A glutamine on a helical face, hydrogen-bonded to an antibody's CDR-H3 loop, marks the binding site on this target, a DUF2795 domain-containing protein from Streptomyces. Nearby lie a nonpolar proline and isoleucine.

Target sequence: MGKINNPIELQKALGGVDYPADRDTLVENAKKKGAKEEVVKELSALKKDRFDGPDDVSRAVFGKGG

Starting antibody Fv: VH: QVQLVQSGAEMKKPGASVKVSCKASGYTLTHSVIHWVRQAPGQGLEWMGWIMFHIDKANYAQKFQDWVTMTRDTSINTAYMELRLRSDDTAVYYCARLDLGTGQNYLGDWGQGTLVTVSS VL: DIQMTQSPSFLSASVGDRVTITCRASQGIDDDLAWYQQKPGKAPKLLIYAASSLQRGVPSRFGGSGSGTEFTLTISSLQPEDFATYYCQQYYSLPLTFGPGTKVEIK

Antibody residues are labelled HC (heavy chain) or LC (light chain) and numbered sequentially along each chain; unlabelled residues belong to the target. All structures and mutation effects here are computed predictions, not measurements. Each candidate is built on and compared with the incumbent, the best design so far.

## Candidate 1

Does the HC V33→R variant show enhanced predicted affinity over the starting design?

Result: No, greatly diminished. The CDR-H1 valine rests against P7, and with arginine no reliable complex emerges. A long, charged side chain probably fits poorly against the nonpolar proline ring.

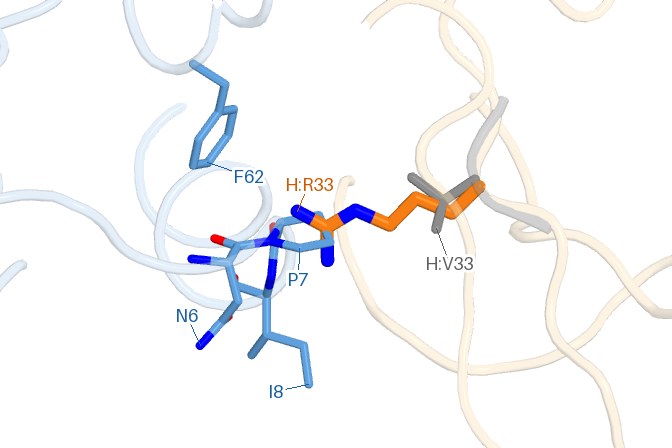
HC V33→R is laid onto the earlier pose, with the old side chain gray, the new one orange, and target N6, P7, I8 and F62 blue. Here and below, any dashes link polar atoms that lie close in one sampled model; the description keeps to bonds found in a majority of the models.

## Candidate 2

With HC T30→I, HC L98→Q and LC L94→V, does predicted binding match, exceed or fall short of the incumbent's?

Result: Exceeds it, and all three mutations are kept. In CDR-H3, HC L98 only grazes Q11, whereas glutamine lies against P7 and I8 and hydrogen-bonds to the P7 backbone, which a leucine side chain cannot do. In CDR-L3, LC position 94 moves from N6 and I8 to N5 and N6. HC position 30 gives up a faint contact with D55.

The pose shifts, bringing HC H35 onto I8 and letting HC W50 bond to the N5 backbone. The glutamine is a plausible contributor, but no mutation is tested alone.

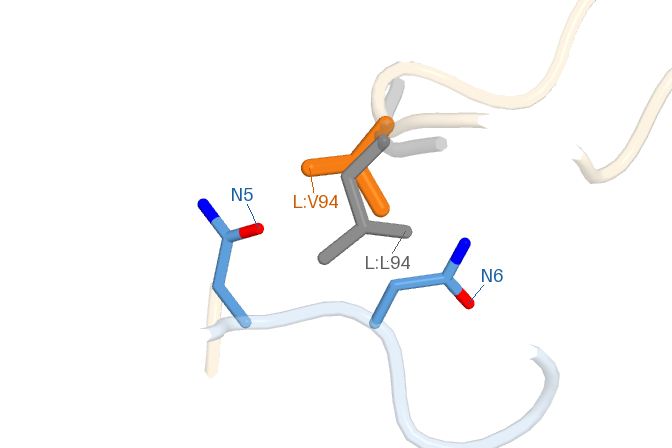
LC L94→V is shown beside target N5 and N6, with the old binder laid onto the new pose.

## Candidate 3

Does predicted binding survive LC V94→Y intact?

Result: No, it weakens. Valine contacts N5 and N6, while tyrosine spreads over N6, P7 and I8. Despite gains elsewhere, HC H35 leaves I8, and HC W50 loses F62 and its bond to N5. The large ring may unsettle the heavy chain's fit.

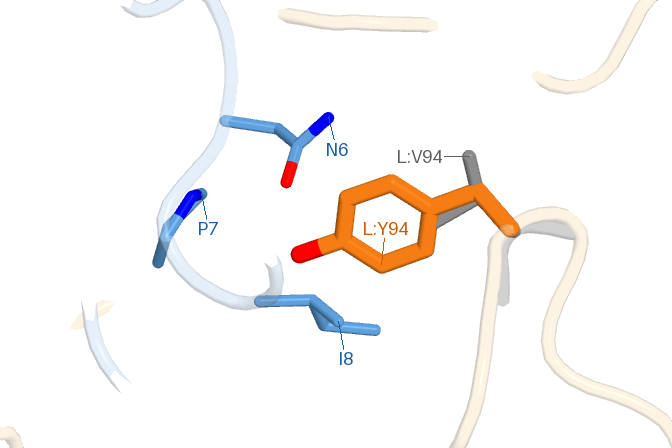
LC V94→Y is shown beside target N6, P7 and I8, with the old binder laid onto the new pose.

## Candidate 4

How does LC Y91→F rate for predicted binding: helps, hurts or neutral?

Result: Hurts. Either ring meets I8, but the bond from this CDR-L3 residue's backbone to N6 disappears. The pose shifts, also breaking the bonds from HC H31 to D55 and HC W50 to N5. Since the N6 bond comes from the backbone, removing the hydroxyl presumably acts indirectly.

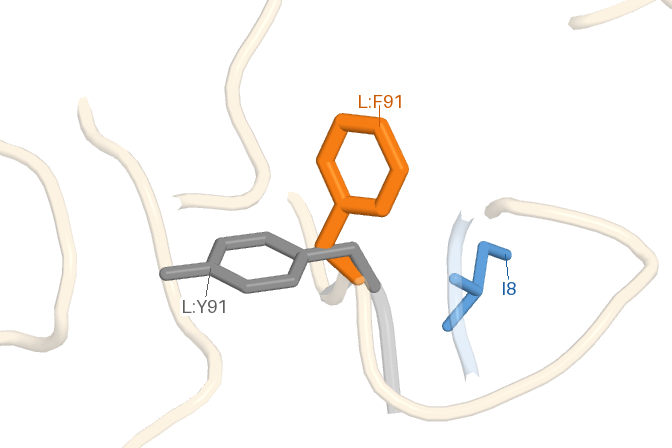
LC Y91→F is shown beside target I8, with the old binder laid onto the new pose.

## Candidate 5

Is HC H35→R expected to raise, lower or preserve binding?

Result: Lowers it sharply. The CDR-H1 histidine sits against I8, and the arginine variant has no dependable placement on the target. This nonpolar spot likely offers neither room for arginine nor a partner for its charge.

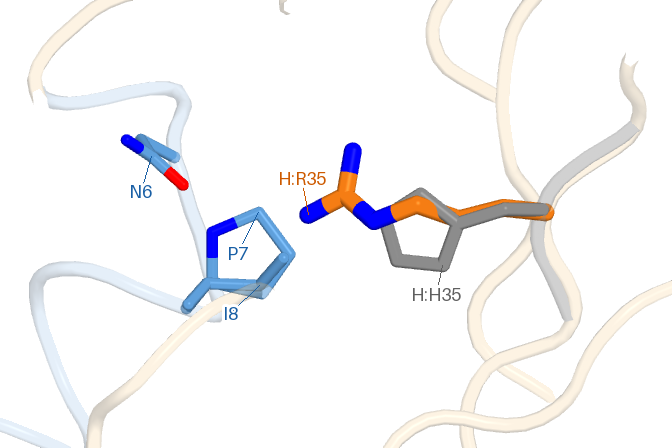
HC H35→R is laid onto the earlier pose near target N6, P7 and I8.

## Candidate 6

Does the HC G103→A variant show enhanced predicted affinity over the incumbent?

Result: No, diminished. The CDR-H3 glycine skims Q11 and P54. Alanine's methyl group settles on P54, but HC N105 loses its packing against Q11, which may outweigh the gain.

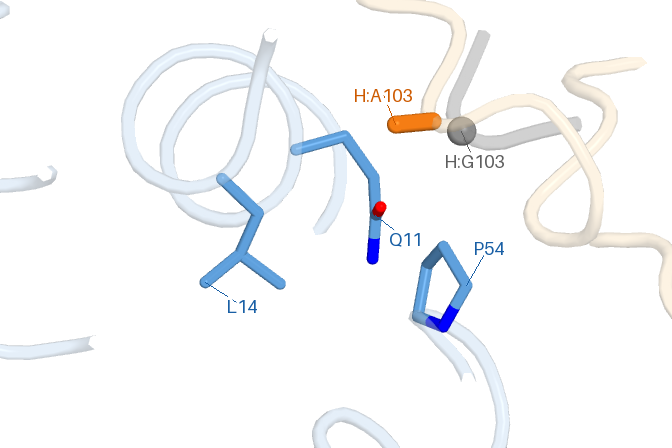
HC G103→A is shown with target Q11, L14 and P54.

## Candidate 7

With HC N59→Y, HC L100→P and HC Y106→E, does modelled binding match, exceed or fall short of the incumbent's?

Result: Falls far short. In the incumbent, HC L100 leans on Q11 and D55, while HC N59 brushes N5 and HC Y106 brushes I8. The variant yields no convincing complex. Proline could distort CDR-H3, or glutamate could bring charge too near I8, but the three effects cannot be separated.

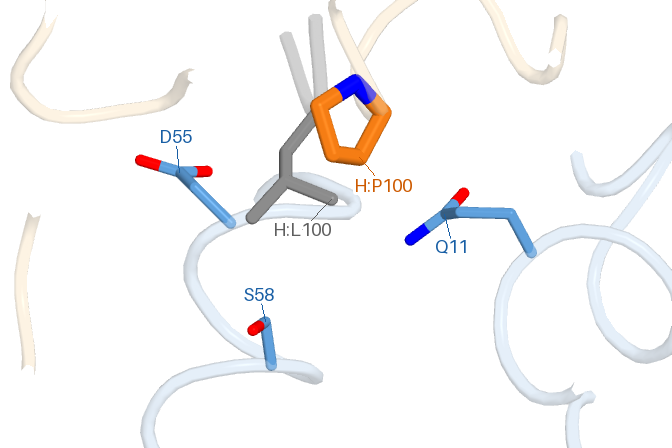
HC L100→P is shown with target Q11, D55 and S58.

## Candidate 8

Does predicted binding survive HC G103→D intact?

Result: Yes, and it improves, making this the incumbent. Glycine's faint contacts with Q11 and P54 go, and aspartate finds no consistent partner. Elsewhere HC M52 gains S58 and HC H54 gains D55, while some other packing is lost. These contacts do not clearly explain the gain, though it argues against a need for glycine here.

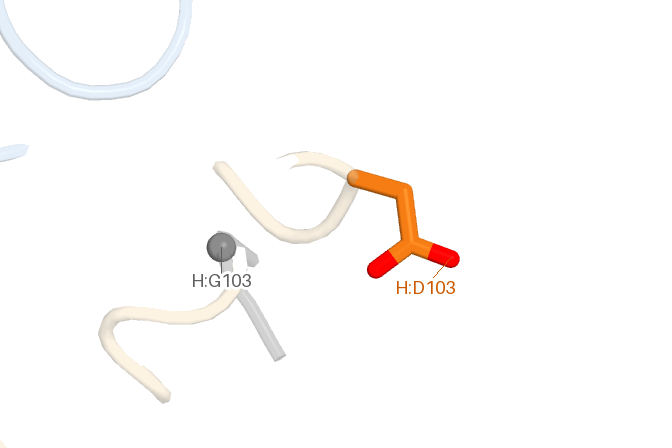
HC G103→D is shown with the old binder laid onto the new pose and no target residue close enough to draw.

## Candidate 9

How does HC Q98→F rate for predicted binding: helps, hurts or neutral?

Result: Hurts. Phenylalanine keeps contact with P7 and I8 and adds Q11, but cannot hydrogen-bond to the P7 backbone. The earlier leucine also lacks that bond, suggesting that a polar amide is worth more here than extra nonpolar surface.

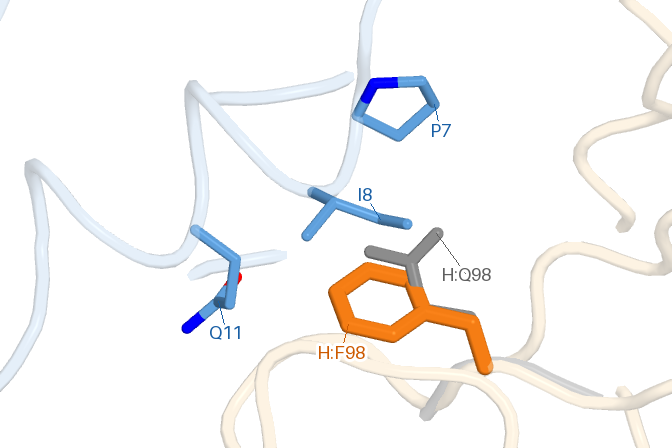
HC Q98→F is shown with target P7, I8 and Q11.

## Candidate 10

Are HC H31→N, HC I55→K and LC D32→N together expected to raise, lower or preserve binding?

Result: They lower it greatly. In the incumbent, HC H31 bonds to D55, HC I55 lies against R59 and F62, and LC D32 forms a salt bridge with K12. The variant has no trustworthy pose. Placing lysine beside positive R59 and neutralizing the partner of K12 are both plausible causes, neither tested alone.

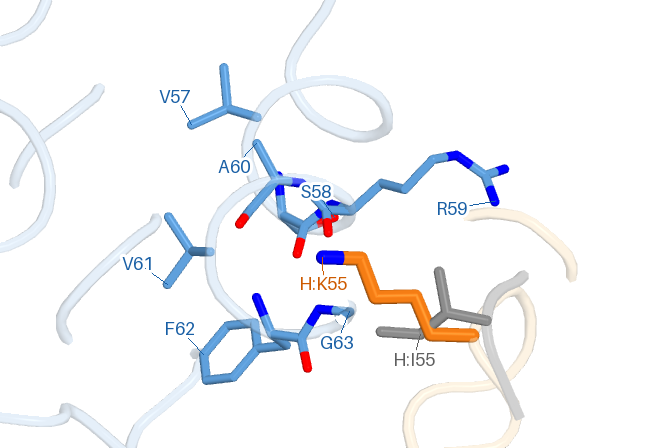
HC I55→K is laid onto the earlier pose near target S58, R59, F62 and G63.

## Candidate 11

Does the variant with HC V33→T, LC Y91→Q and LC L96→Y show enhanced predicted affinity over the incumbent?

Result: No, greatly diminished. Threonine, valine's polar counterpart, hardly reaches P7. LC Q91 keeps I8 but loses the backbone bond to N6. LC Y96 meets N6 and I8 and bonds to N6, where leucine only skims I8, yet LC V94 loses N6. The new contacts apparently fail to offset the losses, with no single mutation clearly responsible.

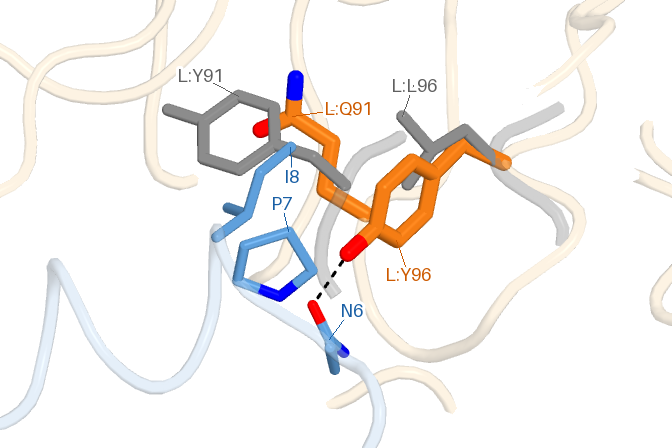
LC L96→Y and LC Y91→Q are shown with target N6, P7 and I8.

## Candidate 12

With LC L96→K, does modelled binding match, exceed or fall short of the incumbent's?

Result: Falls far short. The CDR-L3 leucine makes only glancing contact with I8, yet lysine leaves the complex unresolved. Burying a charge beside I8 is probably costly, so even a light contact can constrain the chemistry.

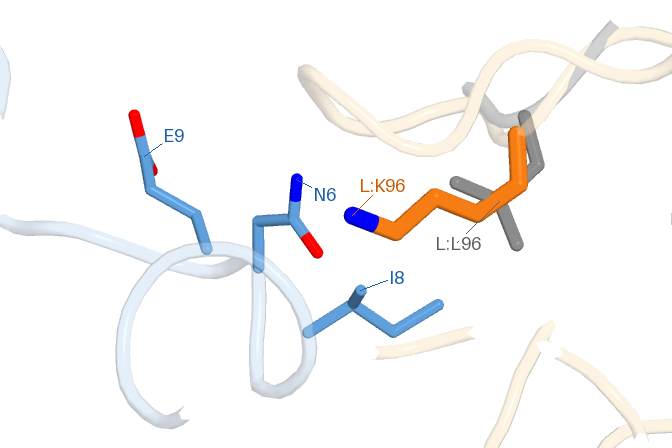
LC L96→K is laid onto the earlier pose near target N6, I8 and E9.

## Candidate 13

Does predicted binding survive HC I55→R, HC L100→V and LC Y91→A intact?

Result: No, it weakens severely. Beforehand, HC I55 contacts R59 and F62, HC L100 contacts Q11, and LC Y91 engages N6 and I8. Afterwards no reliable arrangement is found. Repulsion from R59 or loss of the ring over I8 could contribute, but the causes are entangled.

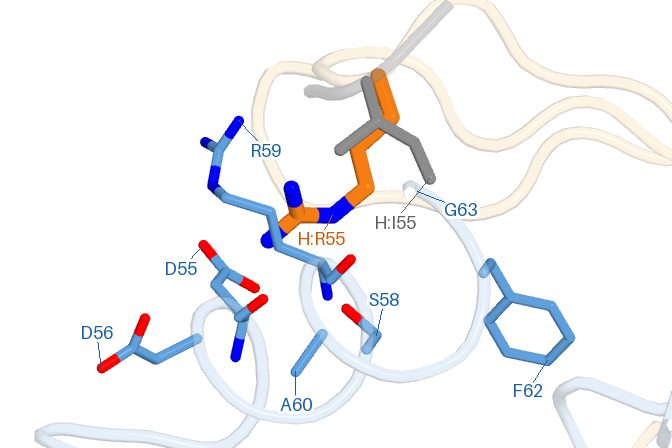
HC I55→R is laid onto the earlier pose near target D55, S58, R59 and F62.

## Candidate 14

How does HC W50→F rate for predicted binding: helps, hurts or neutral?

Result: Hurts badly. The CDR-H2 tryptophan spans P7 and F62 and bonds to the N5 backbone. Phenylalanine, smaller and without a ring NH, reaches only N6 and P7. The pose shifts and HC Q98 loses its hold on P7, suggesting that tryptophan helps position the wider interface.

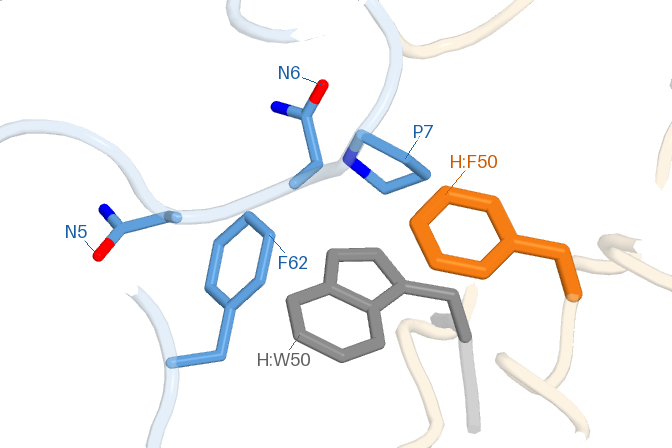
HC W50→F is shown with target N5, N6, P7 and F62.

## Candidate 15

Is HC F53→I expected to raise, lower or preserve binding?

Result: Raises it, and the mutation is kept. Neither side chain consistently touches the target. Nearby, HC K57 gains a bond to the F62 backbone while HC H54 stops packing against R59. Any benefit is presumably indirect, perhaps through the shape of CDR-H2.

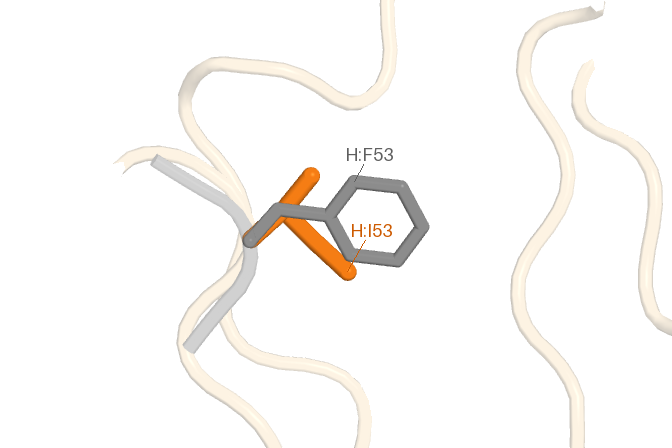
HC F53→I is shown with no target residue close enough to draw.

## Candidate 16

Does the variant with HC T102→S, HC N105→H and LC Y91→T show enhanced predicted affinity over the incumbent?

Result: No, comparable, so the incumbent stays. HC S102 loses the backbone bond to Q11, while HC H105 keeps asparagine's contacts with Q11 and K12. LC T91 preserves both the I8 contact and the backbone bond to N6, so an aromatic ring seems dispensable there, at least in this combination.

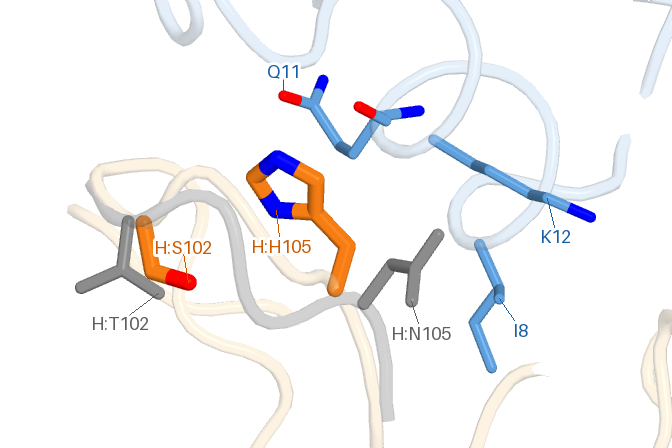
HC N105→H and HC T102→S are shown with target I8, Q11 and K12.

## Candidate 17

With HC V33→L, LC D32→T and LC L96→S, does predicted binding match, exceed or fall short of the incumbent's?

Result: Falls far short. The original residues engage P7, K12 and I8 respectively, and the variant cannot be placed with confidence. Leucine may crowd P7, threonine cannot form the salt bridge, and serine offers I8 little nonpolar surface. Any of these could matter.

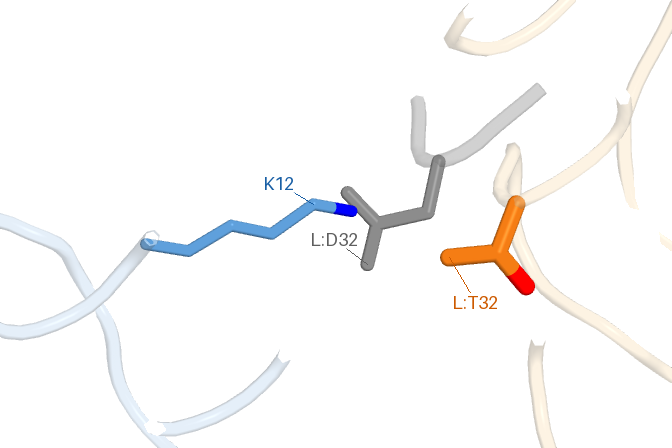
LC D32→T is shown with target K12.

## What this target wants

The best design carries HC T30→I, HC F53→I, HC L98→Q, HC G103→D and LC L94→V. Its predicted binding is far better than the starting design's, and its interface is modelled with confidence.

Final sequence: VH: QVQLVQSGAEMKKPGASVKVSCKASGYTLIHSVIHWVRQAPGQGLEWMGWIMIHIDKANYAQKFQDWVTMTRDTSINTAYMELRLRSDDTAVYYCARQDLGTDQNYLGDWGQGTLVTVSS VL: DIQMTQSPSFLSASVGDRVTITCRASQGIDDDLAWYQQKPGKAPKLLIYAASSLQRGVPSRFGGSGSGTEFTLTISSLQPEDFATYYCQQYYSVPLTFGPGTKVEIK

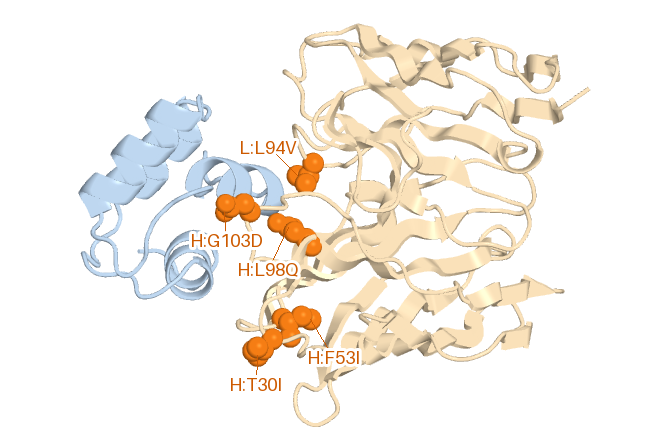
The final complex shows the target in pale blue and the binder in pale orange, with side chains that differ from the start as orange spheres.

Around P7 and I8, the predictions favor a snug, uncharged surface made of HC V33, HC H35, LC Y91 and LC L96, with compact LC V94 beside N5 and N6. They also favor side chains that both pack and bond to the target's backbone: tryptophan at HC 50 and glutamine at HC 98.

Around that core, the favored design holds Q11 with the CDR-H3 backbone, pairs K12 with acidic LC D31 and LC D32, offers D55 and S58 hydrogen bonds from HC H31 and HC H54, and covers F62 with nonpolar HC M52 and HC I55. Isoleucine is preferred to phenylalanine at HC 53, and aspartate is favored at HC 103, where it reaches G15 and G16 in the final model.

The predictions argue against long, positive side chains near P7 and I8, tyrosine at LC 94, and phenylalanine at HC 50, HC 98 or LC 91. Less certainly, since the evidence comes from combined mutations, they also disfavor positive charge beside R59 and removing the acid at LC 32.